The target is a DUF3006 domain-containing protein from Eubacteriales: MRGTVDRIENGIAVVETDDGMQEFAAVDGLCDGDVVEIADGVIVAIDRAEAEARRARMQARLDRMLKKKKT

The starting antibody Fv, with its heavy chain (HC) and light chain (LC) each numbered sequentially: VH: DVKLVESGGGLVKPGGSLKLSCAASGFTFSKYSMSWVRQTPEKRLEWVAIITRDGNNKYYSDSVKGRFTISRDNAKNTLYLQMSSLKSEDTAMYYCTRSMDYYKKKPRKKYWGQGTSVTVSS VL: DIQMTQSPASLSASVGETVTITCRASGNIYSKLAWYQQKQGKSPQLLVYNANKLLDGVPSRFSGSGSGTQYSLKINSLQPEDFGSYYCQHHYQLPFTFGGGTKLEIK

In silico complex, binder last:
């Protein structure tokens, strides 16, 4: 099962899944907005490539906005 | 129907090696994380290892870490457990398991194979 | 690592009786507890997930309860097919650990 970390509270990750918000034990290095893989009730992977791709898309949008304002 | 069939068990001497296989059918193998769980002669259940659907993340119990390697071949629908430096305490029935599905927030059936027996004895 | 202490190790009961099996975790597992049933000569089968969620097809005479470190499985009105072994397992974090099991036998 795949989900996106909404928030981390007291070592518990609240993860948005297709079936709604669910809670899982946080793992080392987990951040808000991370995409995670869940197996048998635990987080087993963090998709860093997707997190980096999201940040790159956001940065590209910002760069286009700044370039447009200079013209 | 979902089927998991383990093979490769047998009798082996301490310090020896053995490779277990689990043939999967009846589902899209590459969509599921897979695990090995063993049951000792005393009927204790022990989690051994888990591998993610793409094979990129692997986790082991402390009792087997550094001696066992979980792997998978998604083209062949097969899960593996390479066991090395075997000890008498590794004697067990070894089960292949598939990660659960969820449907509308409810867990669905967790599938287990029939097991393959490993005996480590002098 | 979280250890599971399961009791009793064995239990004799008659058809129609109600029994309760308990598990204690060495630390908080936040209701991330599963119960398995294993019949003679077969692999374990999952009955309960998240302490009290019955899998589809599990009879309603089974119920799970508990929170924190203390959990129970109750079987009302035992049937002949309910005899076998039962295991708790936490699924809060790796490593997963199981209780020592309870063998439920016909009296």
């Amino acid at each position: 099962m795949r989900g996106t970390v909404d928030r981390i509270e007291n070592g518990i990750a609240v993860v948005e899944t297709d079936d709604g918000m669910q809670e899982f034990a946080a793992v080392d290095g987990l951040c808000d907005g991370d995409v995670v893989e869940i197996a048998d009730g635990v987080i087993v992977a963090i998709d860093r490539a997707e997190a980096e791709a999201r940040r790159a898309r956001m940065q590209a949008r910002l760069d286009r906005m700044l370039k447009k304002k200079k013209t | 129907d979902v089927k998991l069939v383990e093979s490769g068990g047998g009798l082996v001497k301490p310090g020896g090696s053995l490779k277990l296989s689990c043939a999967a059918s009846g589902f899209t193998f590459s969509k599921y994380s897979m695990s090995w769980v063993r049951q000792t002669p005393e009927k204790r259940l022990e989690w051994v290892a888990i591998i993610t659907r793409d094979g990129n993340n692997k986790y082991y119990s402390d009792s087997v870490k550094g001696r066992f390697t979980i792997s998978r071949d998604n083209a062949k629908n097969t899960l593996y457990l390479q066991m090395s430096s075997l000890k008498s305490e590794d004697t067990a029935m070894y089960y292949c398991t598939r990660s659960m599905d969820y449907y509308k927030k409810k867990p669905r059936k967790k599938y287990w194979g029939q097991g393959t027996s490993v005996t480590v004895s002098s | 690592d979280i250890q599971m202490t399961q009791s009793p190790a064995s239990l004799s009961a008659s058809v129609g009786e109600t029994v309760t099996i308990t598990c204690r975790a060495s630390g908080n597992i936040y209701s991330k507890l599963a119960w398995y049933q294993q019949k003679q000569g077969k692999s374990p089968q999952l009955l309960v997930y998240n302490a009290n969620k019955l899998l589809d097809g599990v009879p309603s005479r089974f119920s799970g309860s508990g929170s924190g470190t203390q959990y129970s499985l109750k079987i009302n009105s035992l049937q002949p097919e309910d005899f076998g072994s039962y295991y708790c397992q936490h699924h809060y974090q790796l490593p997963f650990t199981f209780g020592g099991g309870t063998k439920l036998e016909i009296k």

All structures and effects on binding described here are computational predictions, not measurements.

The first variant combines HC N57S, Y59R and S99N, and predicted binding is weaker. HC Y59 lies against target V44 and hydrogen-bonds to its backbone, whereas arginine only grazes that strand. HC S57 stays peripheral, and HC N99 trades target A39 for D40. The pose shifts, also breaking the salt bridge from HC R53 to target E37. The starting Fv remains the working design.

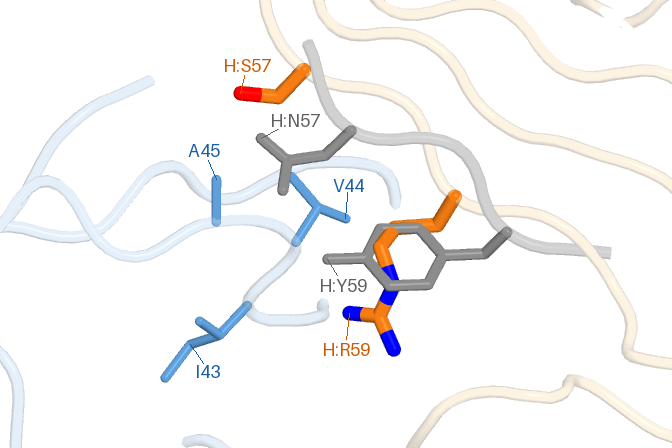
HC Y59R and N57S near target I43, V44 and A45, with old side chains gray, new ones orange and target residues blue. The close-ups each come from a single predicted structure, whose polar contacts are dashed; a bond that most other predictions lack is treated as absent in the text.

With LC Y30D and F96I, predicted binding is much weaker. LC Y30 covers target I12, while aspartate gives up that contact and puts a negative charge near target E23. LC F96 rests against target D40 and V42, but the smaller isoleucine hardly reaches D40. Charge repulsion and lost aromatic packing could both contribute.

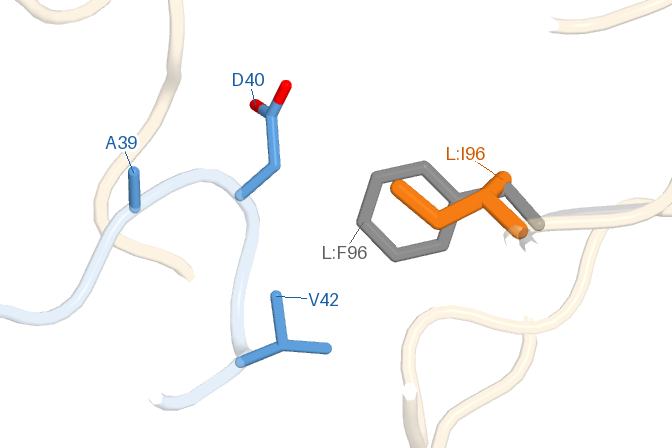
LC F96I with target A39, D40 and V42.

HC R53Y, in CDR-H2, makes predicted binding weaker. Tyrosine still touches target E37 and adds a hydrogen bond to target R2, but it cannot form the arginine's salt bridge to E37. New CDR-H3 contacts with target D19 and Q22 do not make up the difference, which suggests that a positive charge is useful here.

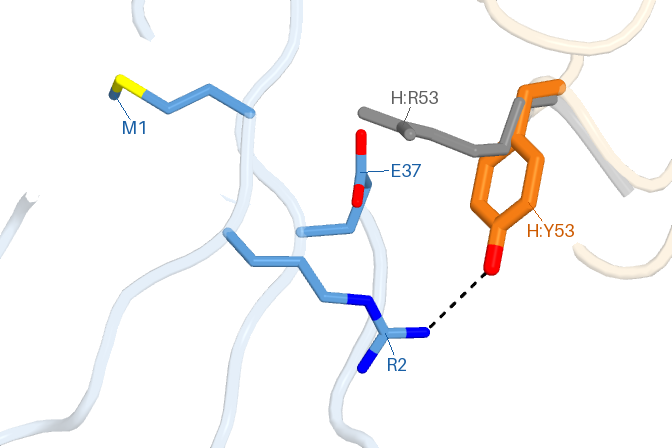
HC R53Y with target M1, R2 and E37.

The CDR-H3 edit HC Y103H gives stronger predicted binding. The tyrosine has no consistent contact with the target, while histidine settles against target M1, T17 and Q22. Its compact, polar ring may suit this mix of nonpolar and polar side chains. HC H103 joins the working design.

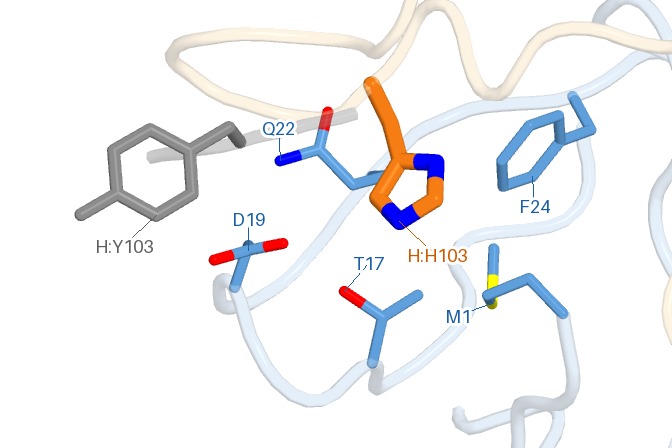
HC Y103H with target M1, T17, D19, Q22 and F24, the old binder overlaid on the new pose.

For LC H91Y, in CDR-L3, predicted binding is much weaker. Both rings only brush target D40, G41 and V42, so local contacts do not explain the drop. Farther away, HC H103 loses target M1 and HC K104 lies against target D19, hinting at an indirect effect on CDR-H3.

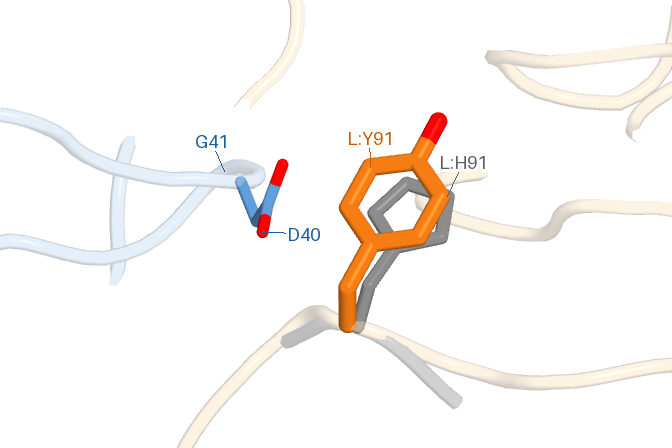
LC H91Y beside target D40 and G41.

HC R53Q, R98L and S99Y together leave predicted binding much weaker. The variant has no reliable placement on the target, so its new contacts are unknown. Glutamine cannot keep the salt bridge to target E37, leucine removes a charge near target D40, and tyrosine adds bulk where serine meets target A39. Any of these could be responsible.

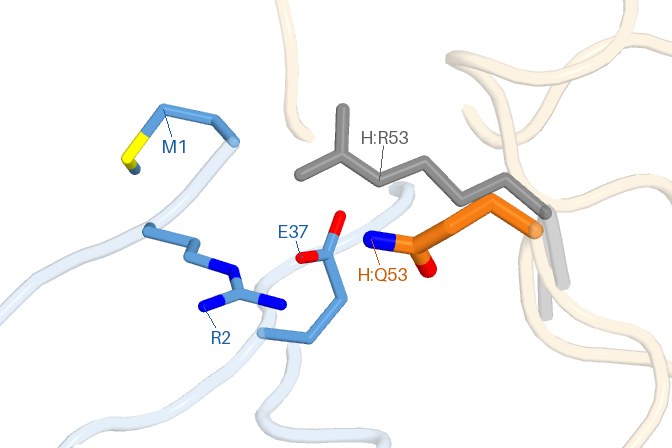
HC R53Q with target M1, R2 and E37, the variant overlaid on the earlier design's pose.

Predicted binding is about the same with HC H103Y, HC P107Y and LC K32R. This time tyrosine at HC 103 reaches target M1, D19, Q22 and F24, so histidine is not the only residue able to occupy the patch. HC 107 has no lasting contact in either form, and LC R32 keeps the lysine's hydrogen bond to the backbone of target E23. The working design is unchanged.

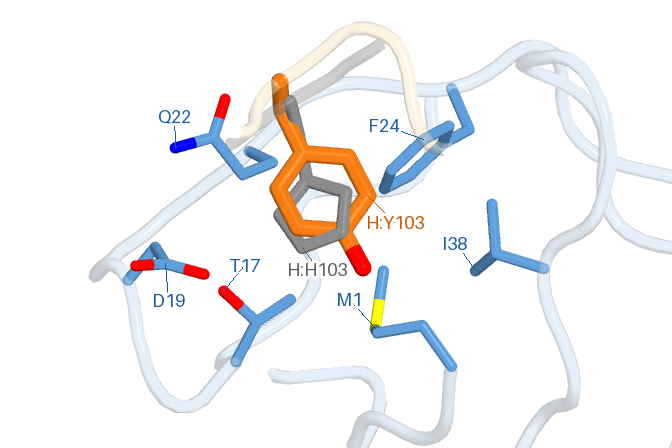
HC H103Y with target M1, T17, D19, Q22, F24 and I38.

The combination of HC D101L, HC K104G and LC L94I has much weaker predicted binding, and its pose is uncertain. In the working design, HC D101 touches target M1, HC K104 forms a salt bridge with target D19, and LC L94 rests on target V42. Glycine removes the charge and may loosen CDR-H3, but its effect cannot be separated from the other two.

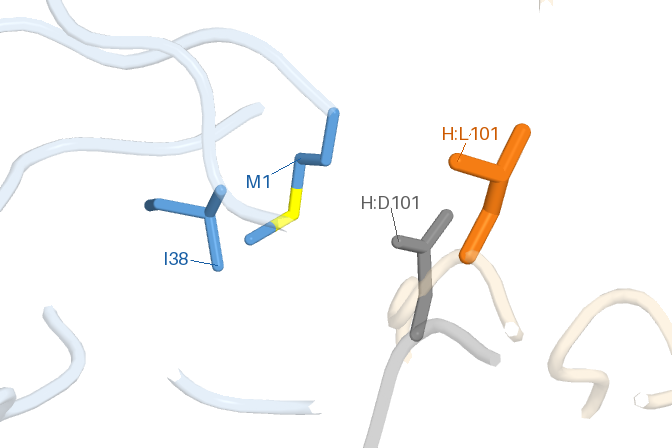
HC D101L near target M1 and I38.

HC N57V, HC S99Q and LC L94V also make predicted binding much weaker. The original residues contact target A45, A39 and V42, respectively, and no dependable pose shows what their replacements do. Glutamine could crowd A39, or the shorter valine could fall short of V42.

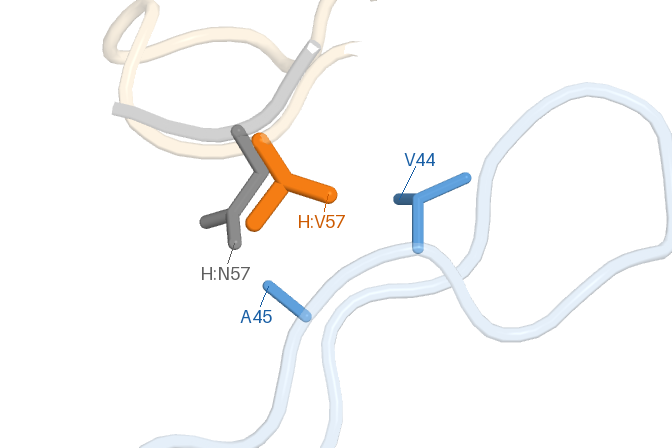
HC N57V near target V44 and A45, the variant superposed on the earlier design's pose.

HC M100T leaves predicted binding essentially unchanged. This position hydrogen-bonds to target D40 through its backbone, and threonine preserves that arrangement, so the methionine side chain appears dispensable. HC H103 picks up target F24 without a clear benefit. The working design keeps methionine.

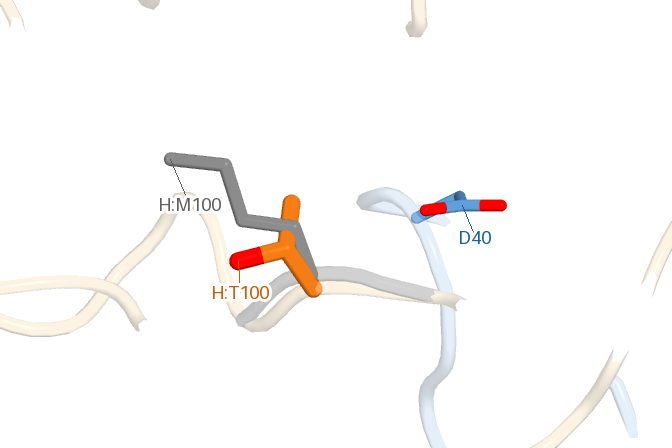
HC M100T beside target D40.

When HC K104W is paired with LC Y30M, predicted binding is weaker. Tryptophan forfeits the salt bridge to target D19 and finds no stable contact of its own. Methionine leaves target I12 and merely skims target E23, while HC H103 loses target M1. Neither hydrophobic replacement takes over the old residue's role.

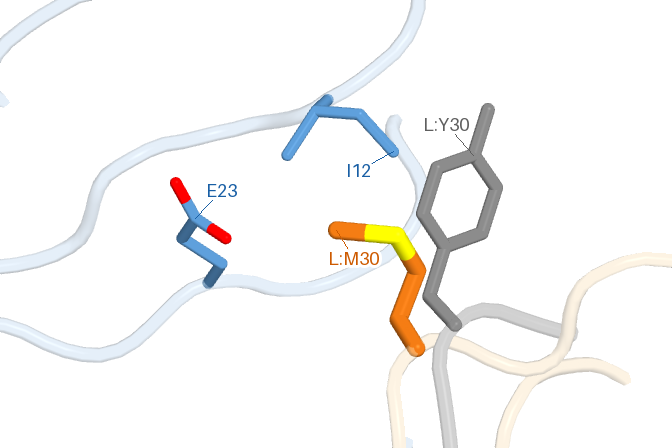
LC Y30M with target I12 and E23.

HC M100T together with LC Y92W gives stronger predicted binding. Tryptophan keeps the tyrosine's contacts with target I12 and A25 and extends to target F24. HC T100 retains the bonds to target D40 and HC H103 gains F24, though LC K32 loses its bond to target E23. Since M100T alone makes no difference, the gain probably comes from the larger ring covering more nonpolar surface. Both edits enter the working design.

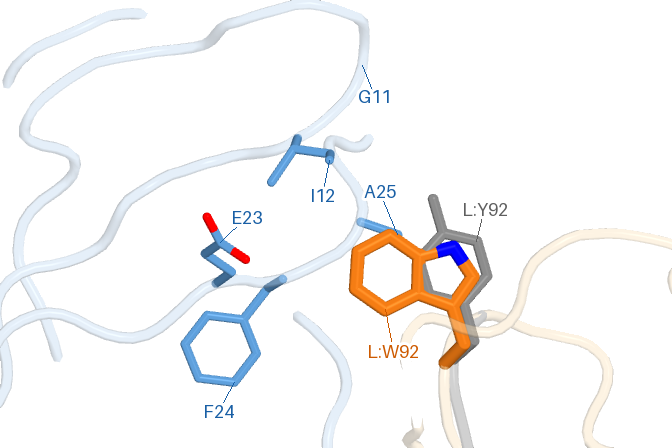
LC Y92W with target G11, I12, E23, F24 and A25.

With HC T52L, HC S99D and LC H91L, predicted binding is much weaker, and the complex cannot be modelled with confidence. The edits replace a threonine against target V44, a serine against target A39 and a histidine at the edge of the target's D40–V42 turn. An aspartate so near D40 may be repelled, although this variant does not test that separately.

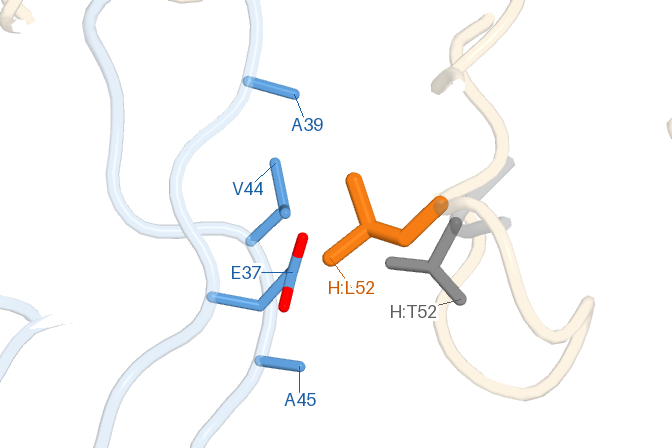
HC T52L with target E37, A39, V44 and A45, the variant overlaid on the earlier design's pose.

Combining HC R53K, HC H103E and LC H91Y makes predicted binding stronger. Lysine keeps the salt bridge to target E37 without the arginine's close approach to the positive target R2. Glutamate takes over the histidine's contacts with target M1, Q22 and F24, and LC Y91 still only brushes the D40–V42 turn. Hydrogen bonds to the target backbone appear from HC D101 to M1 and from LC K32 to E23.

No single edit can take the credit. LC H91Y is very unfavorable alone in an earlier background, so either its effect depends on context or the other edits outweigh it. All three are carried forward.

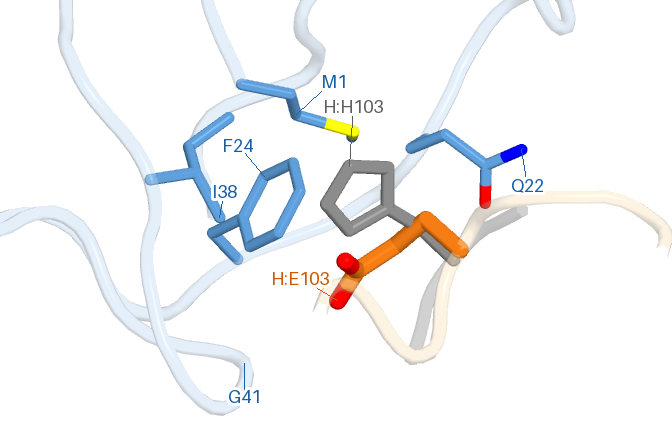
HC H103E with target M1, Q22, F24, I38 and G41.

Predicted binding becomes much weaker with HC T52I, HC T100S and LC Y91L. These positions sit against target V44, at target D40 and beside the D40–V42 turn, respectively. Serine could in principle make the same backbone bonds as threonine, but without a trustworthy pose the cause of the loss stays open.

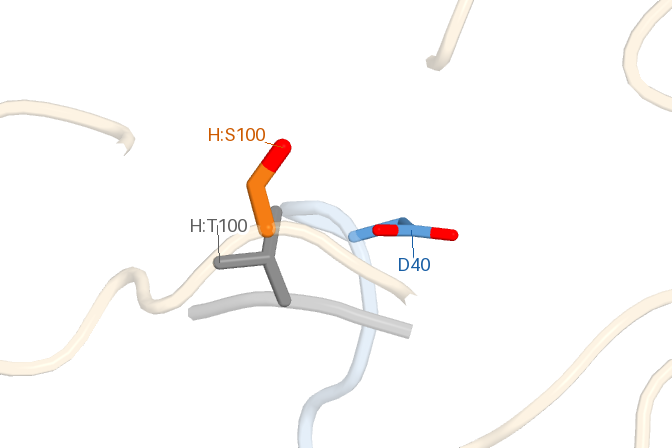
HC T100S beside target D40.

HC T100L alone yields much weaker predicted binding and no well-defined pose. Methionine and threonine both support the backbone bonds to target D40, so size alone is an unlikely explanation. Leucine's branched end may fit poorly and disturb the loop that presents those bonds.

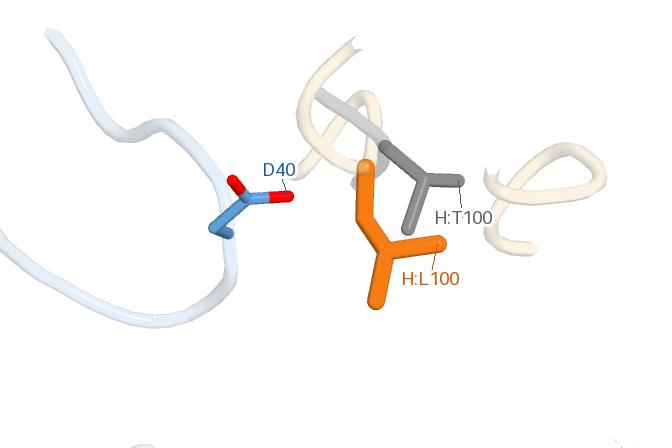
HC T100L beside target D40, the variant superposed on the earlier design's pose.

For HC S35L, in CDR-H1, predicted binding is about the same. Leucine presses against target D40, which serine scarcely reaches, and HC K104 forms a salt bridge with target D19. A nonpolar contact with a charged residue may simply offer little. The edit is not kept.

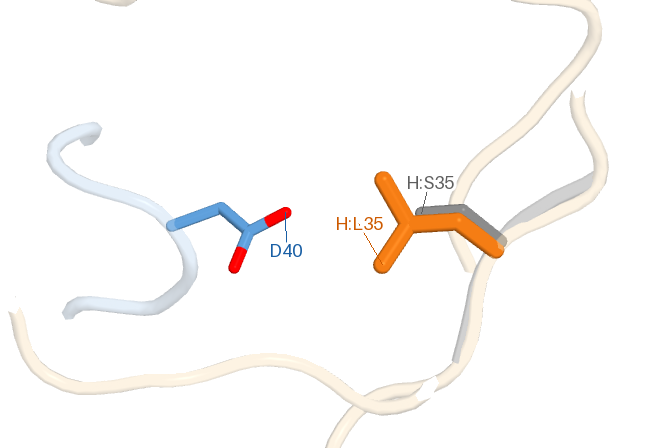
HC S35L beside target D40.

The best design overall carries HC R53K, M100T and Y103E with LC H91Y and Y92W. Its interface is confidently modelled, and its predicted binding is much stronger than that of the start: VH: DVKLVESGGGLVKPGGSLKLSCAASGFTFSKYSMSWVRQTPEKRLEWVAIITKDGNNKYYSDSVKGRFTISRDNAKNTLYLQMSSLKSEDTAMYYCTRSTDYEKKKPRKKYWGQGTSVTVSS VL: DIQMTQSPASLSASVGETVTITCRASGNIYSKLAWYQQKQGKSPQLLVYNANKLLDGVPSRFSGSGSGTQYSLKINSLQPEDFGSYYCQHYWQLPFTFGGGTKLEIK

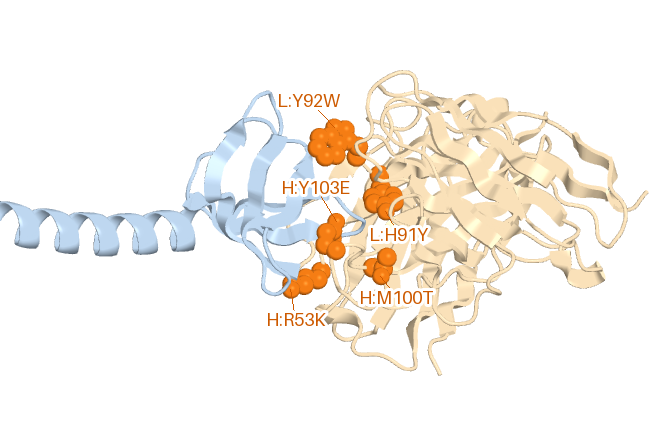
The whole final complex, with the target pale blue, the binder pale orange and side chains that differ from the start as orange spheres.

The predictions favor a binder that grips the target's D40 turn and covers the nonpolar strand residues nearby. Target D40 takes backbone hydrogen bonds from HC 100, where threonine or methionine fits, a salt bridge from HC K110, and contacts from HC Y102 and LC F96. Target E37 favors a positive partner at HC 53, with lysine apparently sitting more comfortably near target R2.

Large aromatic side chains suit the nonpolar patches: LC W92 over target I12, F24 and A25, LC Y30 on I12, and HC Y59 on V44, where it also bonds to the backbone. HC T52 adds to the cover on V44, and LC L94 and F96 cover V42. At HC 103, reaching target M1 and Q22 seems to matter more than residue type, since histidine, tyrosine and glutamate can all do so.

The predictions argue against leucine at HC 100 and against giving up the positive charge at HC 53. LC H91Y is risky outside the combination that carries it. Variants that replace HC S99, HC T52 or LC L94, remove the charge of HC K104, or strip the rings from HC Y59, LC Y30 or LC F96 all have weaker predicted binding. Each of those edits comes with others, so these positions call for caution without being proven essential.